The target is the archaeal DNA-directed RNA polymerase subunit Rpo11.

Target sequence: MDGINVIKNESKELILEFEDGDTTIPDMIAAELSGNDDVVFTGVTKDHPETGKPQLIIKTNKKKAAETLEKALEALDEKIAEIKKGINAKQ

Starting minibinder sequence: GLVPVNLYFKSENGFYEARVYSKKDVFEAMRRAKTLEELLRVLEENGFEVELDVDPNAPSTLSLEVDEDGEAYLYVEADSRRKLPPRRRKSQ

Predicted complex (target, then binder):
Amino acid sequence: MDGINVIKNESKELILEFEDGDTTIPDMIAAELSGNDDVVFTGVTKDHPETGKPQLIIKTNKKKAAETLEKALEALDEKIAEIKKGINAKQ
Amino acid sequence: GLVPVNLYFKSENGFYEARVYSKKDVFEAMRRAKTLEELLRVLEENGFEVELDVDPNAPSTLSLEVDEDGEAYLYVEADSRRKLPPRRRKSQ
């Protein structure tokens, strides 16, 4: 589903808007990014509580913001896979 | 790594929330802000644009809370008892 809009796409700054009003996914991504030493600022905003779409902001120092996001998404996929593995092992 | 802070802005005109991760000096600047205008200036200087339907010069109350996990929460409530240029609603 194409539920993400690109608001800004510069080499060191990426801003994505999520069509879904729930902030869970963008918050998870920002948390993953916060551990990356090349990320100088990241965050999630929602500027209209009832109707606003959350925006994920990523600013990096040296590496491309889009590449940095891709790495964060890969790391999250690995964490999800570990959860599934742990659940199956208990059955 | 970056320091997380949860920002909650409330007024009669609406509510705005953000969870931001920033360098320690930016976090300390946000924590020291005494007014909505000061807080918004710190955020904008660091590339985070906040669009609120409220006068940034409106009198405001800022409070900082830290939960059991060490998470910082900065609550900003704009005082709507004075006249504001944007949409104002009746108070009790």

All structures and binding outcomes described here are computed, and none has been measured.

Problem: What happens with lysine in place of Phe15, on the binder's second strand?

Solution: Predicted binding is essentially unchanged, and the starting design remains the template, the best design so far. Lysine rests against the target's Pro49 as phenylalanine does, so this contact does not appear to need a ring. The binder's Glu17 also reaches Pro49, while its Leu2 and Tyr16 lose touch with target Phe41 and Lys46, respectively.

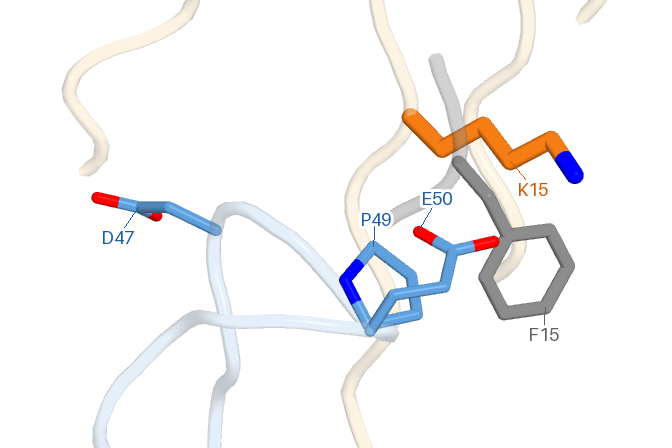
Lysine (orange) in place of binder Phe15 (gray), with the target's Asp47, Pro49 and Glu50 in blue. These views use one predicted model apiece and draw its polar contacts as dashes; the text counts only contacts that most of the models share.

Problem: How does the binder fare with alanine in place of Leu2, in its opening loop, and proline in place of Arg19, on its second strand?

Solution: The calculation disfavors the pair and finds no reliable bound arrangement. In the template, the backbones of Leu2 and Arg19 form hydrogen bonds with target Ser34 and Val44, respectively, and Leu2 lies against target Val39, Val40 and Phe41. Alanine offers less nonpolar surface and proline lacks a backbone amide hydrogen, so either change could be responsible.

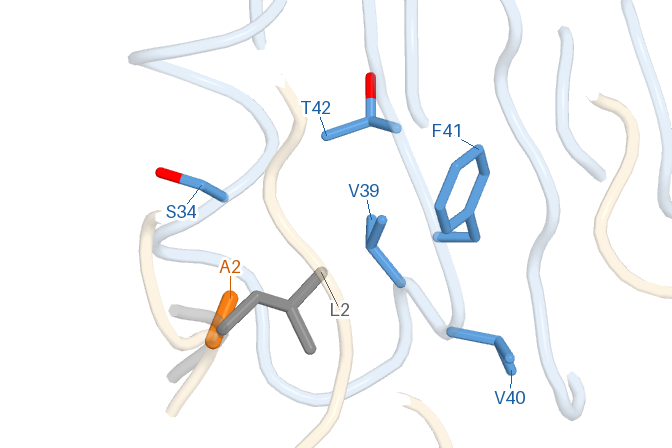
Alanine in place of binder Leu2, with target Ser34, Val39, Val40 and Phe41.

Problem: What does threonine do in place of Val20, also on the binder's second strand?

Solution: Predicted binding is reduced, and the binder's placement becomes uncertain. Val20 sits against the target's Phe41 and Gly43. Threonine has nearly the same shape but trades a methyl group for a hydroxyl, which is probably costly to bury on this nonpolar patch.

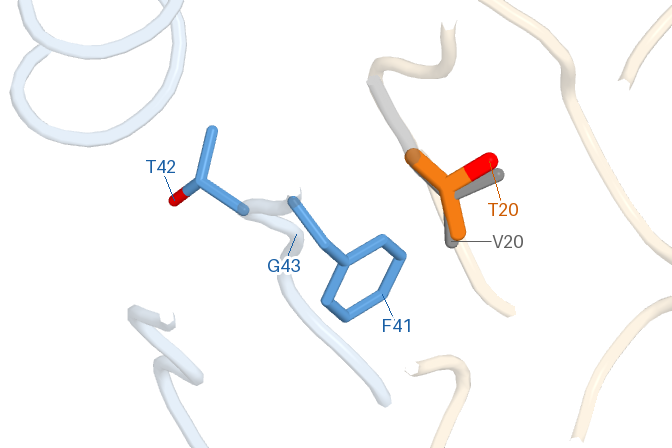
Threonine in place of binder Val20, with target Phe41, Thr42 and Gly43.

Problem: What follows from tyrosine in place of the binder's Arg19?

Solution: This variant is expected to be a weaker binder. Arg19 meets target Val44 through a backbone hydrogen bond, which tyrosine could in principle also make. With no dependable model of the new complex, the contacts leave the loss unexplained.

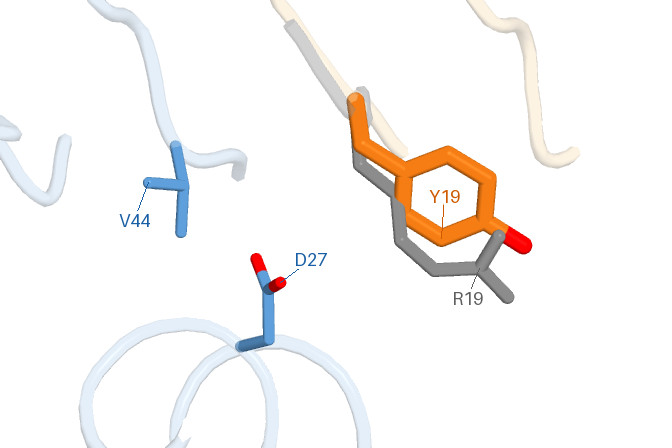
Tyrosine in place of binder Arg19, with target Asp27 and Val44.

Problem: What is the effect of threonine in place of Phe48, in a binder loop?

Solution: Predicted binding stays about the same, and the change is not kept. Phenylalanine spans the target's Phe41, Thr45 and Ile57, whereas threonine reaches only Phe41. The large ring therefore seems to bring little net benefit despite its wider reach.

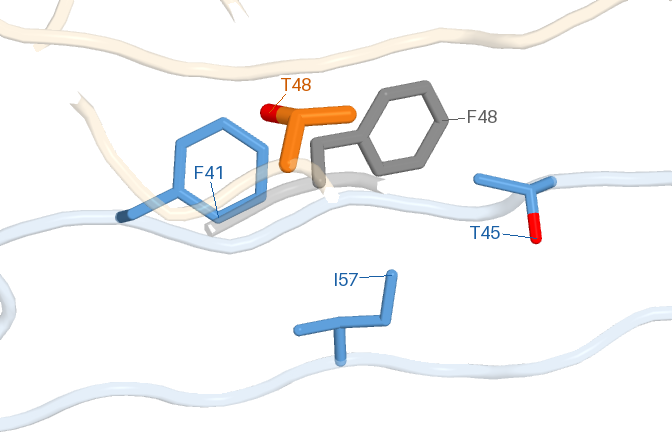
Threonine in place of binder Phe48, with target Phe41, Thr45 and Ile57.

Problem: How does tyrosine perform in place of the binder's Phe15?

Solution: It brings a predicted gain and enters the template. Tyrosine keeps the contact with target Pro49 and adds the neighboring His48, although binder Leu2 slips off target Phe41. The hydroxyl-bearing ring may cover this partly polar target loop more fully.

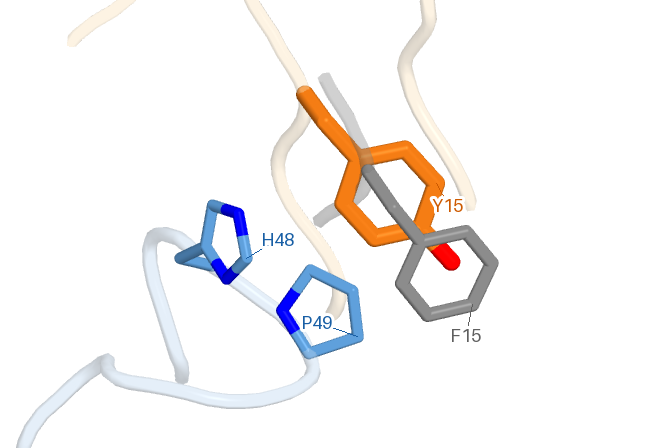
Tyrosine in place of binder Phe15, with target His48 and Pro49.

Problem: What if the binder has lysine in place of Tyr15 together with valine in place of Phe48?

Solution: Predicted binding is improved, and both changes are carried forward. Lys15 keeps target Pro49 but gives up His48, while Val48 keeps target Phe41 and Thr45 but gives up Ile57. The binder's Glu45 gains a backbone hydrogen bond to target Lys59, and its Leu2 loses the one to target Ser34. A compact valine may let the nearby binder helix settle against the target, but this round alone cannot separate the two changes.

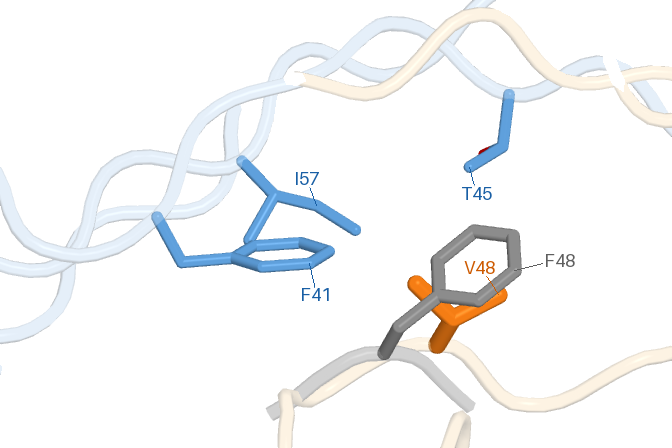
Valine in place of binder Phe48, with target Phe41, Thr45 and Ile57.

Problem: What comes of leucine in place of Val5, on the binder's first strand?

Solution: The change is favored by the calculation and joins the template. Neither residue makes a lasting contact with the target. Elsewhere, binder Leu2 recovers its backbone hydrogen bond with target Ser34, and binder Val48 now reaches target Ile57. The effect is presumably indirect, with the larger leucine adjusting how the binder's own fold presents these loops.

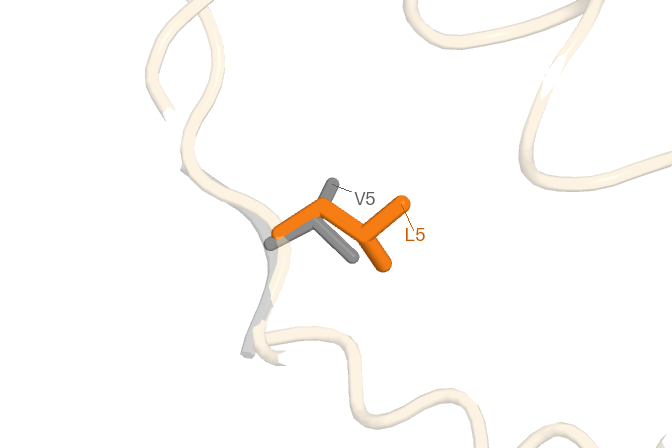
Leucine in place of binder Val5, with no target residue near enough to show.

Problem: How does the binder respond to arginine in place of Glu17, on its second strand, and aspartate in place of Glu51, in a loop?

Solution: The result is a predicted loss. Arg17 keeps the backbone hydrogen bond with target Lys46 and adds a salt bridge to target Asp27, while the shorter Asp51 withdraws from the like-charged target Asp47. Both look electrostatically helpful, but these positions no longer lie against target Pro49 and Asp47, and binder Leu2 loses its hydrogen bond with target Ser34. Those losses may outweigh the better charge pairing, though neither change is tested alone.

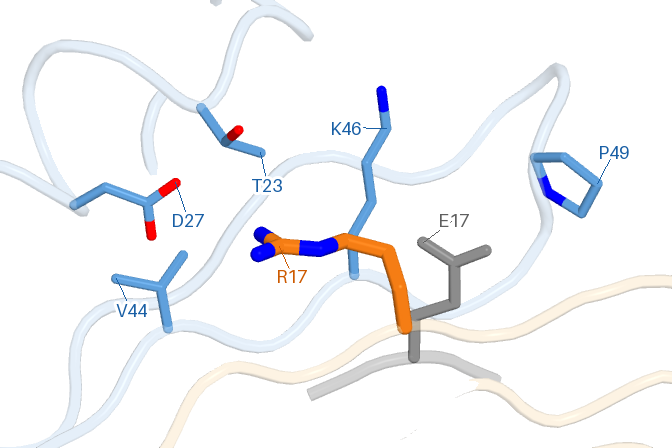
Arginine in place of binder Glu17, with target Asp27, Lys46 and Pro49.

Problem: What happens with valine in place of Ser22, at the end of the binder's second strand?

Solution: Predicted binding is sharply reduced. Both residues touch the target's Phe41, so the contacts do not account for the drop. Possibly the site has little room for a branched side chain, or the serine hydroxyl helps shape the end of the strand.

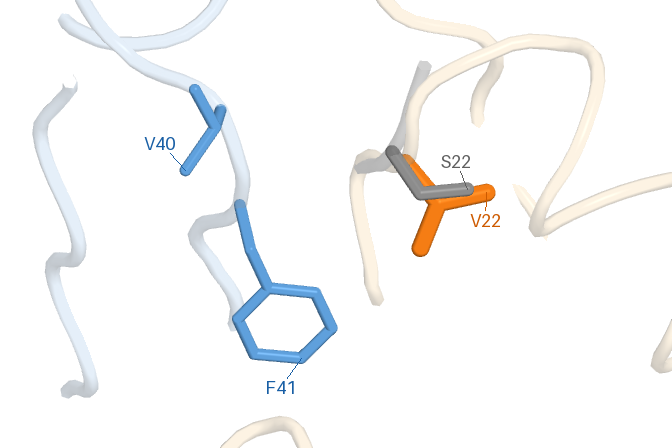
Valine in place of binder Ser22, with target Val40 and Phe41.

Problem: What does phenylalanine in place of the binder's Val48 do in the current template?

Solution: Restoring the original residue is predicted to diminish binding greatly. The ring meets the same target residues as valine, namely Phe41, Thr45 and Ile57, but the backbone hydrogen bond from binder Glu45 to target Lys59 disappears. This round isolates position 48 and supports the idea that a smaller side chain there lets the adjoining helix approach the target.

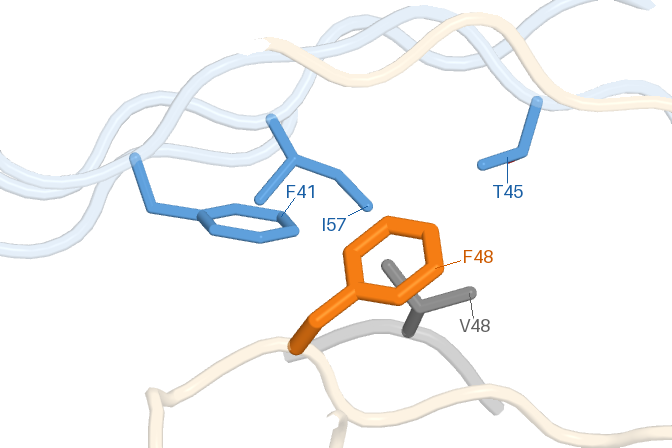
Phenylalanine in place of binder Val48, with target Phe41, Thr45 and Ile57.

Problem: What results from histidine in place of Gly1, at the binder's amino terminus, with tryptophan in place of Val20?

Solution: The pair is disfavored by the calculation. Histidine, like glycine, only grazes target Ser34. Tryptophan keeps target Phe41 but trades Gly43 for Thr45. Meanwhile, binder Glu45, Asn46 and Val48 lose their respective contacts with target Lys59, Phe41 and Thr45. The bulky indole may wedge that part of the binder away, although a role for histidine cannot be excluded.

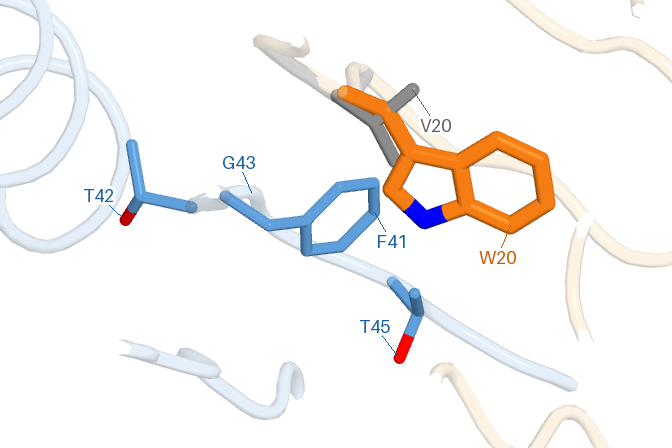
Tryptophan in place of binder Val20, with target Phe41, Gly43 and Thr45.

Problem: How does proline in place of the binder's Arg19 fare on its own?

Solution: It causes a large predicted loss, leaving no trustworthy model of the complex. Arg19 bonds to target Val44 in the middle of a run of backbone hydrogen bonds that pairs the binder's strand with the target's. Proline cannot donate such a bond and tends to distort strands, so it probably breaks the pairing.

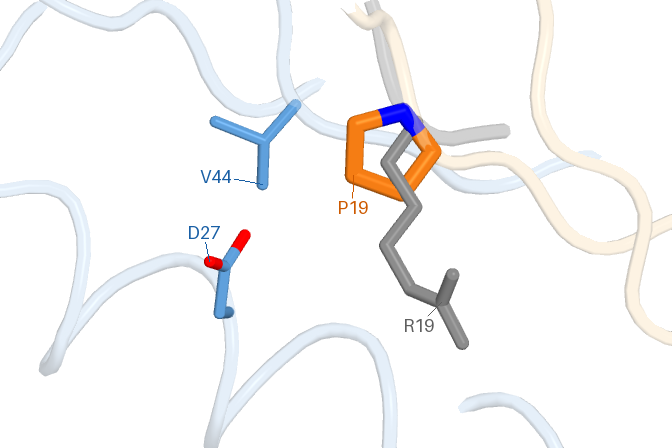
Proline in place of binder Arg19, with target Asp27 and Val44.

Problem: What if the binder carries lysine in place of Leu2 and glutamine in place of Ser22?

Solution: This design is expected to be a much weaker binder. Lysine forms a hydrogen bond to the backbone of target Val39, but gives up leucine's bond with target Ser34 and its close fit against Ser34, Val39 and Val40. Glutamine only brushes target Phe41. Binder Lys23, Glu45 and Asn46 also lose contacts, while binder Glu49 gains a salt bridge with target Lys59 but nears the like-charged target Glu13. The new polar contacts seem a poor exchange for the lost fit, with each change's share unknown.

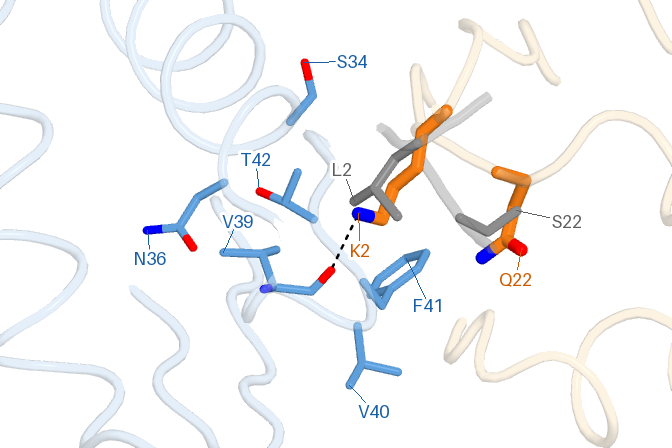
Lysine in place of binder Leu2 and glutamine in place of binder Ser22, with target Ser34, Val39, Val40 and Phe41.

Problem: What is the effect of serine in place of the binder's Leu2?

Solution: The calculation strongly disfavors it. Serine still touches target Ser34, but loses the backbone hydrogen bond there and no longer reaches target Val39 or Val40. Binder Lys23 gains a hydrogen bond to the backbone of target Asp37, and binder Val26 meets target Phe41, apparently without making up the difference. Leucine's nonpolar bulk likely anchors this loop on the two valines.

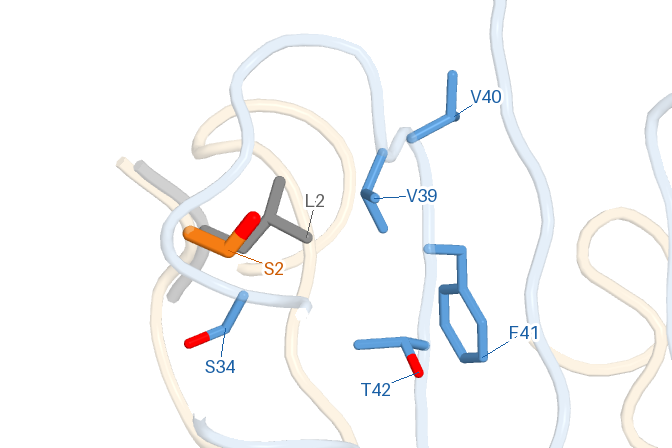
Serine in place of binder Leu2, with target Ser34, Val39 and Val40.

Problem: What follows from isoleucine in place of Ala18, on the binder's second strand, and arginine in place of Lys23, in the loop after it?

Solution: Predicted binding is greatly reduced. Position 18 still rests on target Thr45 and position 23 on target Val40, but binder Tyr16 loses its contact with Thr45. Isoleucine may crowd a spot that suits alanine, though the contacts shift little and arginine could also contribute.

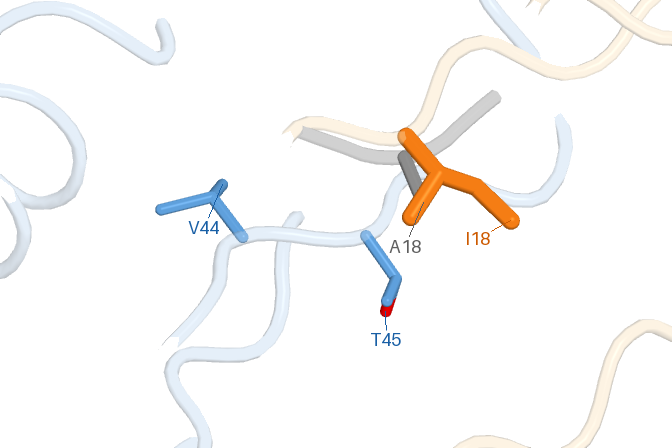
Isoleucine in place of binder Ala18, with target Val44 and Thr45.

Problem: What does tyrosine do in place of Asn46, on the binder's second helix?

Solution: Predicted binding is about unchanged, so the template keeps asparagine. Tyrosine retains the contact with target Phe41 and extends to target Lys59, but the added surface appears to bring no net benefit.

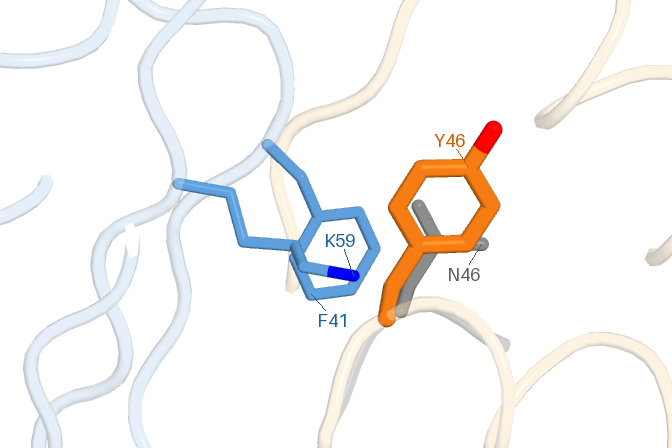
Tyrosine in place of binder Asn46, with target Phe41 and Lys59.

The best design overall has leucine in place of Val5, lysine in place of Phe15 and valine in place of Phe48. It is expected to be a much stronger binder than the starting design, and its interface is modelled with confidence.

Final sequence: GLVPLNLYFKSENGKYEARVYSKKDVFEAMRRAKTLEELLRVLEENGVEVELDVDPNAPSTLSLEVDEDGEAYLYVEADSRRKLPPRRRKSQ

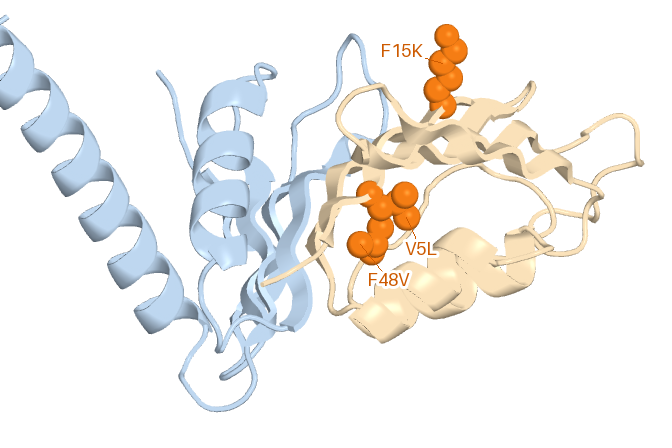
The whole final complex, with the target in pale blue, the binder in pale orange and the side chains that differ from the start as orange spheres.

The predictions favor a binder that pairs a strand with this target, using the backbones of binder Glu17, Arg19 and Tyr21 to bond with target Lys46, Val44 and Thr42. Binder Tyr21 also lies against the target's helix, and binder Tyr16 against target Thr45 to Asp47, though neither is varied. Around that strand, the calculation prefers nonpolar side chains of fitting size: leucine at binder position 2 for target Val39 and Val40, valine at 20 for Phe41 and Gly43, and valine at 48 for Phe41, Thr45 and Ile57. Serine suits binder position 22, and alanine probably suits 18. Position 15 can meet target Pro49 with either a ring or lysine, and leucine at position 5 seems to help through the binder's fold.

The predictions argue against proline or tyrosine at binder position 19, serine at 2, threonine and probably a bulky ring at 20, valine at 22, and phenylalanine at 48 in the final design. They also suggest that a new salt bridge is not worth losing the close nonpolar fit and backbone hydrogen bonds already in place.